Mutating a minibinder against a Paenibacillus DUF1048 protein

The target is a DUF1048 domain-containing protein from Paenibacillus, possibly a single domain of it: MTLRDIFEGKKKWRAHVARVKALPREYQTVYAEIQKYLFKAGPAEVTEGNDLLAGILDLFEEGAGMGKGVLEVTGRDVAAFCDDLIKESSL

The starting binder has 87 residues: MRIAERYRARYIVLRRAGDDAGIRRAVKNAILEIAEDAGLSDERLGELGRVYMNLVGEAIRRGPEALDNMADLFFAEVDEIQREADQ

A model of the two together, with the target as the first chain:
């Protein structure tokens, strides 16, 4: 592990964040809540590897491109959406 | 005791035990504690969490030298964040 590994990780994450910031504002707000919830509530293994957040971003980009509101994508209960994702990734 | 010092002590025990899941939890908990202590924005918390949780997993797969190197870099950053907040 080197400083280069940290720098590359930050660069990759910032690229991911740039895609989030290109979403409509309502999607960005819900994404921020999802990210915090998954990090705090999910097992440490769920936050590893970045696959869950990447999948959510893909889903949000698709929904935004179709003109859907963010709650049409997640459902009204965003915490339940997150809990389902944690449960599925643990299987 | 400073946040980085406490979590480094935990890391040493977990590392000797080969407790990879415990190491992941320790790094996650250190991130949450320093974020609260330093009042980090959601954006800084997200960056810190995603970078180091990914690196922890990679370091565990590479072996003990990679893991110790990751820990040194991580705890240095935690301590720097705490010092910055103390100014």
């Amino acid at each position: 592990m080197t400083l280069r590994d940290i720098f590359e990780g930050k660069k990759k994450w910032r690229a991911h964040v740039a895609r989030v910031k290109a979403l409509p504002r309502e999607y960005q707000t819900v994404y921020a809540e999802i990210q915090k919830y998954l990090f705090k509530a999910g097992p440490a293994e769920v936050t590893e590897g970045n696959d869950l957040l990447a999948g959510i971003l893909d889903l949000f980009e698709e929904g935004a491109g179709m003109g859907k509101g963010v709650l049409e994508v997640t459902g009204r209960d965003v915490a339940a959406f997150c809990d389902d994702l944690i449960k599925e990734s643990s299987l | 005791m400073r946040i980085a010092e406490r979590y480094r002590a935990r890391y040493i025990v977990l590392r000797r035990a080969g407790d990879d899941a415990g190491i992941r939890r320790a790094v996650k908990n250190a991130i949450l504690e320093i974020a609260e202590d330093a009042g980090l924005s959601d954006e800084r918390l997200g960056e810190l969490g995603r970078v180091y949780m990914n690196l922890v997993g990679e370091a565990i797969r590479r072996g003990p030298e990679a893991l110790d190197n990751m820990a040194d870099l991580f705890f240095a950053e935690v301590d720097e964040i705490q010092r910055e907040a103390d100014q």

The site is mostly helical. Binder helix 2 meets the target's Phe39 and the loop after it. Helix 3 runs past target Lys36, Lys21 and Trp13 toward the N-terminus, where helix 4 joins it around Met1 and Ile6. All structures and changes in binding described here come from computation, and none has been measured. Each mutant is compared with the parent sequence, meaning the best design up to that point.

Q: What happens when the starting binder receives L32Q, E47R and L73F?

A: The modelled interface deteriorates sharply. In the parent, Leu32 rests on target Phe39, Glu47 forms a salt bridge with target Arg14, and Leu73 lies against target Thr2, Leu3 and Ile6. The mutant cannot be placed reliably, so its contacts are unknown. An arginine facing the target's Arg14 and Lys10 might be repelled, but any of the three mutations could be responsible.

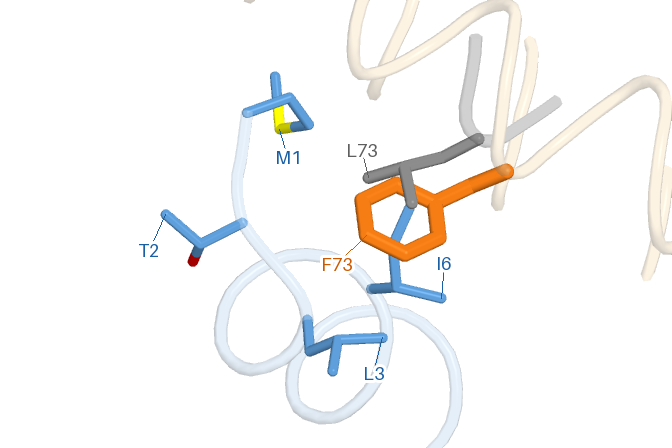
L73F is shown near target Met1, Thr2, Leu3 and Ile6, with the old side chain gray, the new one orange and target residues blue. Only one of the repeated predictions is pictured each time, with dashes for its possible hydrogen bonds; a bond that most other predictions lack is treated as absent in the text.

Q: How does M53F, in binder helix 3, fare?

A: It comes out behind in the prediction. Met53 fits against Ala44 and Thr47 in the target loop, whereas phenylalanine only grazes Thr47. Binder Glu43 gains a contact with target Val17, but the flexible methionine seems to suit the loop better than a rigid ring.

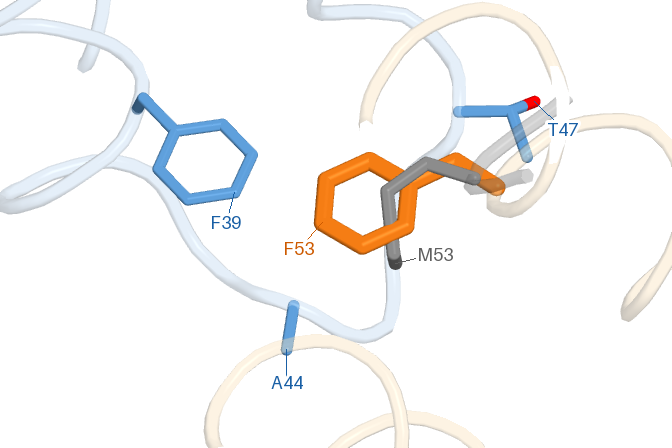
M53F is shown with target Phe39, Ala44 and Thr47.

Q: What does L32E do in helix 2?

A: Computed binding goes down. Glutamate still lies against target Phe39, as leucine did, and binder Met53 picks up target Glu48. The likely cost is holding a charged group beside an aromatic ring, where leucine offered a purely nonpolar surface.

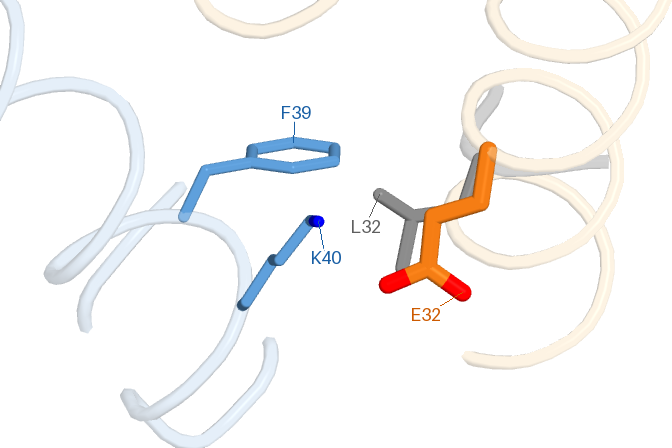
L32E is shown beside target Phe39 and Lys40.

Q: What about M53Y?

A: This mutation is expected to reduce affinity. Tyrosine keeps methionine's contacts with target Ala44 and Thr47, adds Glu48, and hydrogen bonds to the Ala44 backbone. However, binder Arg24 slips off target Glu45, and binder Lys28 off Ala44. Both rings tried here fall behind, suggesting that the loop accommodates them poorly even when a hydrogen bond forms.

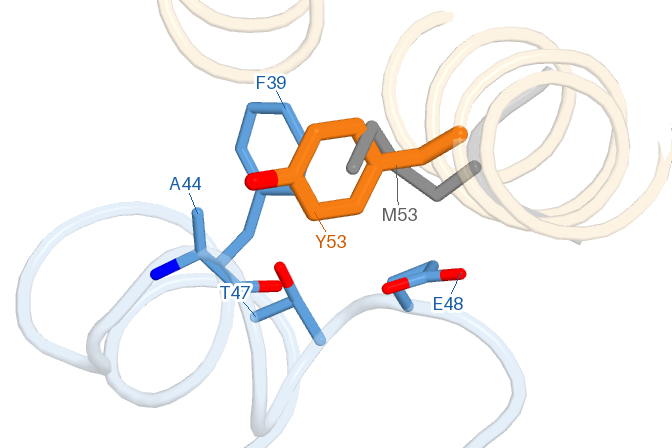
M53Y is shown with target Phe39, Ala44, Thr47 and Glu48.

Q: What is the effect of E43W, early in helix 3?

A: The modelled interface improves greatly. Glu43 made a salt bridge with target Lys21. Tryptophan instead spreads over target Val17, Val20, Lys21 and Tyr31, and there is a backbone hydrogen bond with Trp13. Binder Asn54 also gains target Glu48, while Asn69 leaves target Met1. Covering this largely nonpolar patch is probably worth more than an exposed ion pair. This mutant becomes the parent sequence.

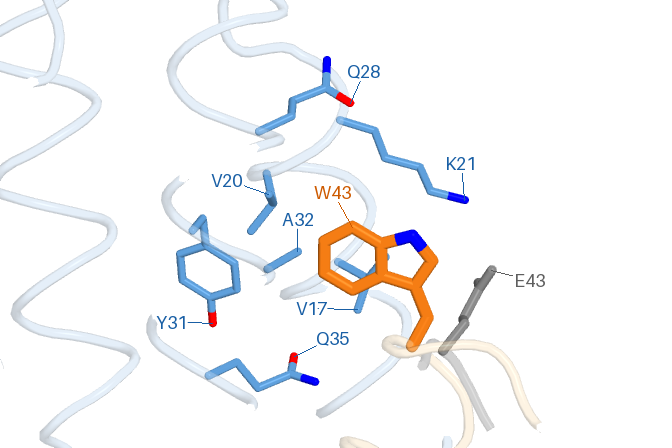
E43W is shown among target residues including Val17, Val20, Lys21 and Tyr31.

Q: Does adding L45F change anything?

A: Computed binding stays about level. Leu45 touches target Phe39, and phenylalanine reaches both Phe39 and Lys36. Meanwhile, binder Trp43 loses target Tyr31 and the hydrogen bond with Trp13, so gains and losses may cancel. The parent keeps Leu45.

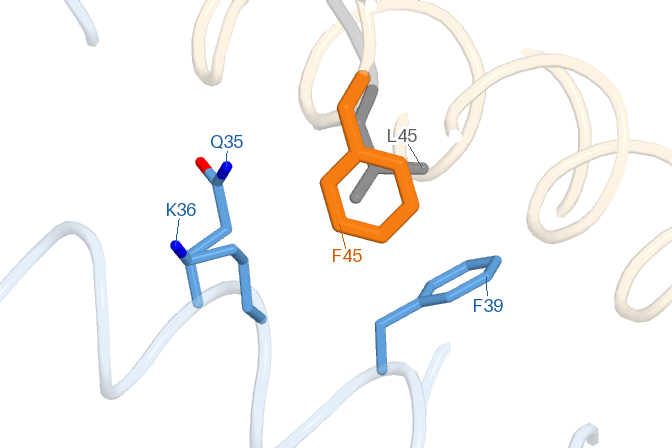
L45F is shown with target Gln35, Lys36 and Phe39.

Q: How do W43E, R50W and V56F perform together?

A: They come out ahead in the prediction. Binder position 43 returns to glutamate, trading its nonpolar contacts for the salt bridge with target Lys21. At position 50, arginine lay only against target Trp13, while tryptophan touches Trp13, Gln35, Leu38, Phe39, Thr47 and Leu53. Neither valine nor phenylalanine at 56 makes a lasting target contact. Elsewhere, binder Val51 shifts from target Ile6 to Trp13.

A broad ring among mostly nonpolar side chains is a plausible source of the gain, though the mutations are not tested separately and Phe56 could act through the binder's fold. This mutant is the new parent sequence, with Glu43, Trp50 and Phe56 carried forward.

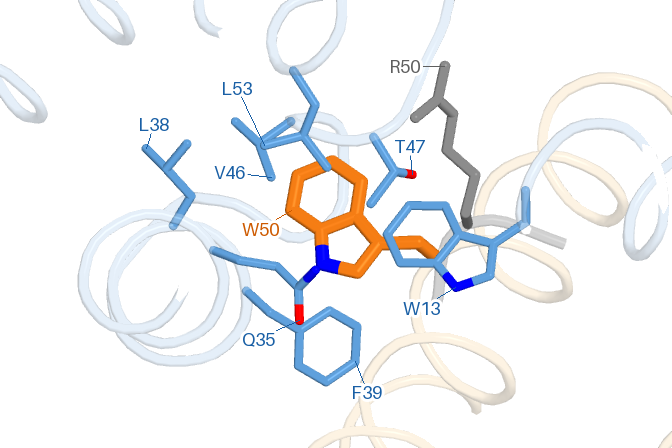
R50W is shown among target residues including Trp13, Gln35, Leu38, Phe39, Thr47 and Leu53.

Q: What follows from V51I, next to Trp50?

A: It is predicted to destabilize the complex. Val51 sits against target Gly9, Lys10 and Trp13, and isoleucine exchanges Trp13 for Ile6. Binder Glu47 loses target Lys10 and its salt bridge with Arg14, while Trp50 leaves target Gln35 and gains Lys12 and His16. One extra methyl group may be enough to shift two closely packed helices.

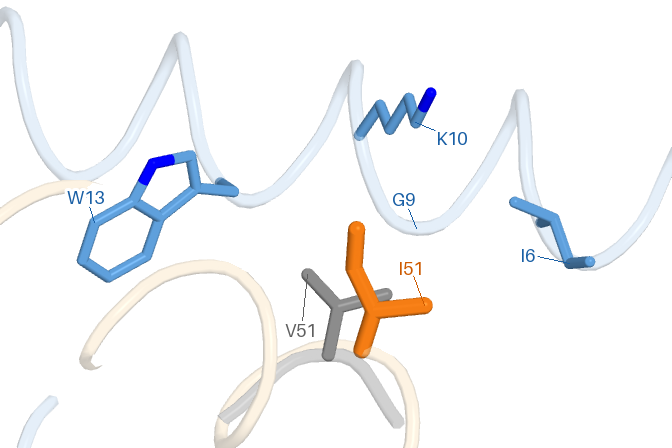
V51I is shown against target Ile6, Gly9, Lys10 and Trp13.

Q: And L32D?

A: The modelled interface deteriorates. In this parent, Leu32 covers target Phe39 and Lys40, but aspartate hardly reaches Phe39. Binder Lys28 also loses its hold on Lys40, including a backbone hydrogen bond. Together with the glutamate result, this suggests that position 32 needs a nonpolar side chain, despite the nearby target lysine.

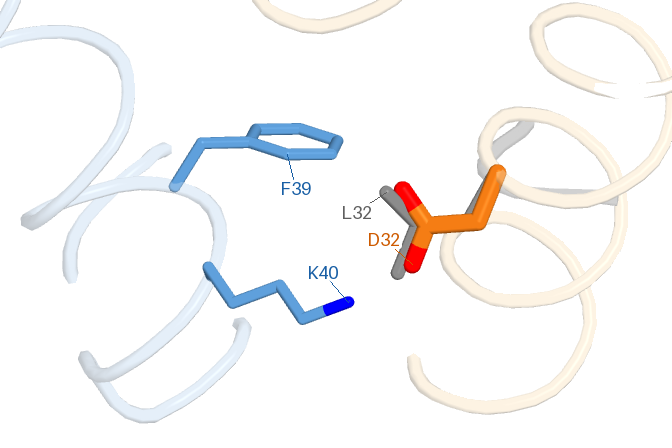
L32D is shown beside target Phe39 and Lys40.

Q: What do K28F, Y52F and L73F do as a set?

A: Computed binding drops steeply. Lys28 hydrogen bonds to the backbone of target Phe39, Lys40 and Gly42. Phenylalanine lies against Phe39, Ala44 and Thr47 but has no side-chain donor to replace those bonds. Binder Ile31 also loses target Phe39. Phe52 and Phe73 keep their predecessors' contacts near the target's N-terminus, so Lys28 is the leading suspect, although the other mutations may contribute.

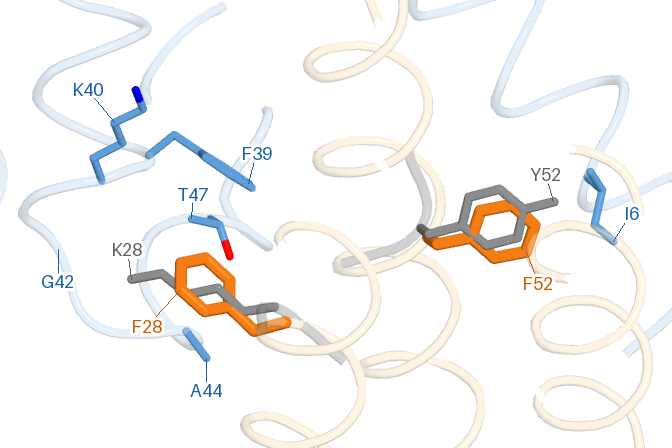
K28F and Y52F are shown with target Ile6, Phe39, Lys40, Gly42, Ala44 and Thr47.

Q: How does the mutant with R24A, R25K and L55F compare?

A: It falls far behind in the prediction. Arg24 lies along target Glu45 and forms a salt bridge with Glu48, and alanine can do neither. Position 25 only brushes target Ala44 with either side chain. Phe55 keeps leucine's contacts with target Met1, Asp5 and Ile6 and adds Gly9, while binder Leu73 loses Ile6. The missing charge pair, crowding by Phe55, or both could explain the drop.

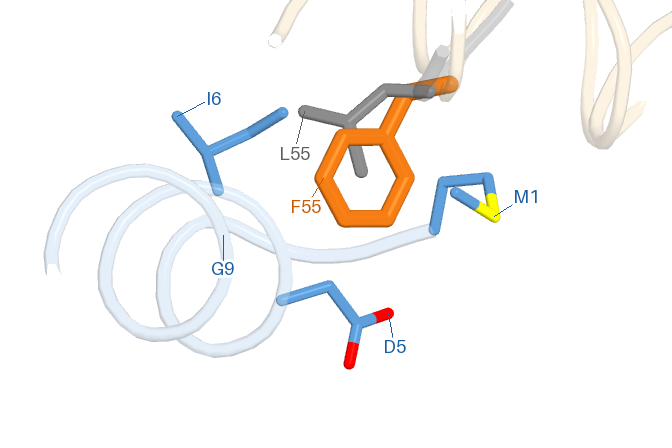
L55F is shown with target Met1, Asp5, Ile6 and Gly9.

Q: What comes of I31L, in helix 2?

A: It is expected to reduce affinity. Both isomers rest on target Phe39, so the direct contact does not explain the result. Farther away, binder Glu47 loses its salt bridge with target Arg14, Arg24 packs less against Glu48, and Trp50 shifts from Gln35 toward Lys12 and His16. The different branching may alter how the binder sits.

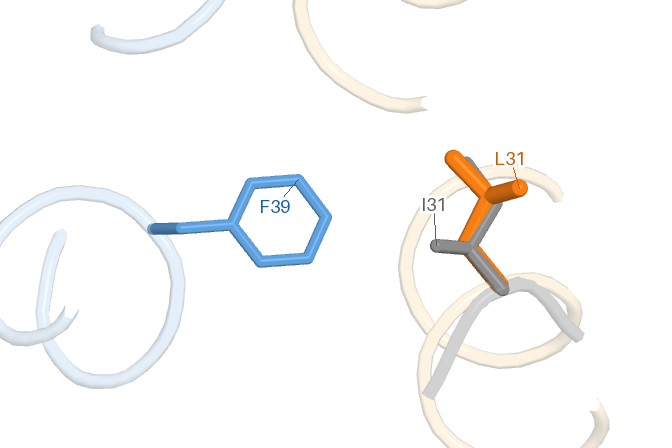
I31L is shown next to target Phe39.

Q: What is the outcome of W50Y, M70V and E77F?

A: The combination is predicted to destabilize the complex severely. Tyr50 keeps target Trp13 and Leu53 but gives up Gln35, Leu38, Phe39 and Thr47 for Lys12, His16 and Asn50. Val70 lacks methionine's contact with target Met1, and Phe77 loses glutamate's faint touch on target Lys10. The salt bridge from binder Glu47 to Arg14 disappears too. Tyrosine may fill the tryptophan's place poorly, but its share of the loss is uncertain.

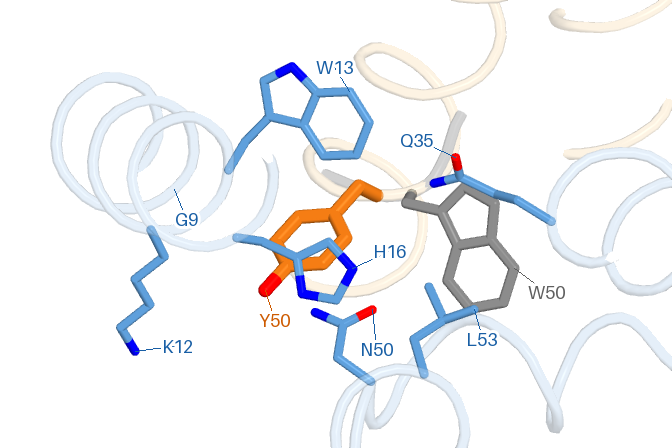
W50Y is shown among target residues including Lys12, Trp13, His16, Asn50 and Leu53.

Q: How does V51Y turn out?

A: Computed binding goes down a long way. Tyrosine keeps valine's contacts with target Gly9 and Lys10 but loses Trp13, and binder Glu47 again separates from Lys10 and Arg14. Isoleucine costs affinity in the model and tyrosine costs more, which points to limited room against the target's glycine.

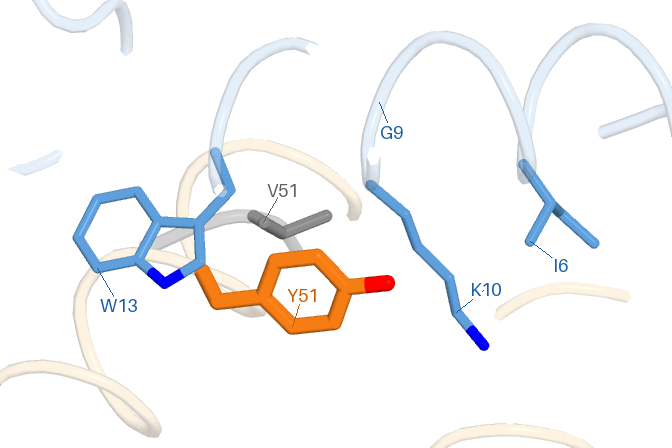
V51Y is shown against target Ile6, Gly9, Lys10 and Trp13.

Q: What happens with L45F, W50L and E77N?

A: The modelled interface deteriorates markedly. Leu45 only skims target Lys40 in this parent, and phenylalanine reaches Lys36 and Phe39. Leu50 retains target Trp13, Gln35, Thr47 and Leu53 but loses Leu38 and Phe39. Asn77 lacks glutamate's marginal contact with target Lys10. Since L45F was neutral in an earlier parent, the smaller side chain at 50 is the likeliest cause, though it is not isolated.

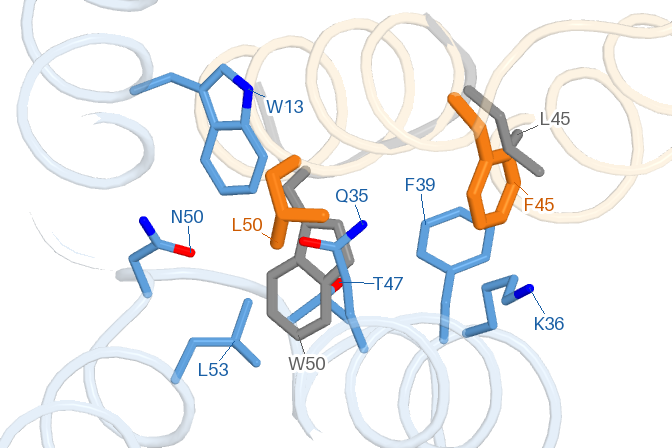
W50L and L45F are shown with target residues including Trp13, Gln35, Lys36, Phe39 and Leu53.

Q: What do K28H, G46F and E58Q bring?

A: The mutant comes out behind in the prediction. His28 keeps only one of lysine's backbone hydrogen bonds, to target Phe39. Where Gly46 scarcely met the target, phenylalanine contacts Trp13, Gln35, Lys36 and Phe39. Gln58 has less contact with target Met1 than glutamate had, and binder Glu47 loses Lys10 and Arg14. The added packing apparently fails to offset these losses, or itself nudges the helix out of place.

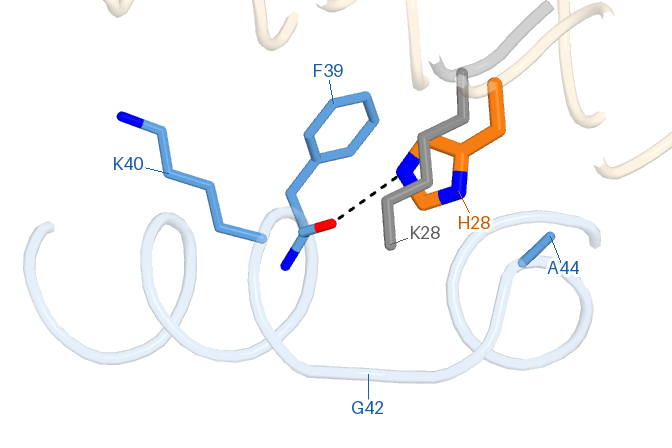
K28H is shown with target Phe39, Lys40, Gly42 and Ala44.

The best design overall is the W43E, R50W and V56F mutant, which differs from the start only by R50W and V56F. It comes out far ahead of the start in the prediction, with a confidently modelled interface.

Its sequence is: MRIAERYRARYIVLRRAGDDAGIRRAVKNAILEIAEDAGLSDERLGELGWVYMNLFGEAIRRGPEALDNMADLFFAEVDEIQREADQ

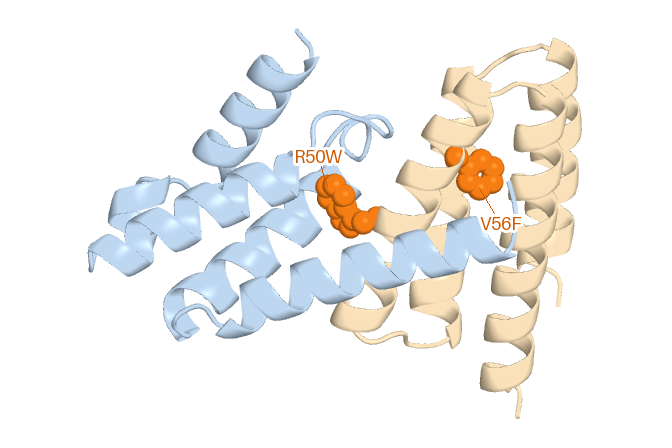
The final complex is shown with the target pale blue, the binder pale orange and the side chains that differ from the start as orange spheres.

For this target, the predictions favor tryptophan at binder position 50, spanning target Trp13, Leu38, Phe39 and Leu53, with a small valine beside it at 51. They favor nonpolar Ile31 and Leu32 on target Phe39 and flexible Met53 against the loop. Tryptophan at 43 is also favored alongside Arg50, but is untested with Trp50.

Around this core, the best-predicted design uses Lys28 to bond to the target backbone, Arg24 to pair with target Glu48 and Glu47 to pair with target Arg14. Binder Leu55, Met70 and Leu73 cover the target's N-terminus. Support for these residues is less direct, since they are only mutated in groups. The predictions argue against acidic residues at 32, leucine at 31, aromatic rings at 53 and larger side chains at 51, and they caution against new packing that costs the established polar contacts.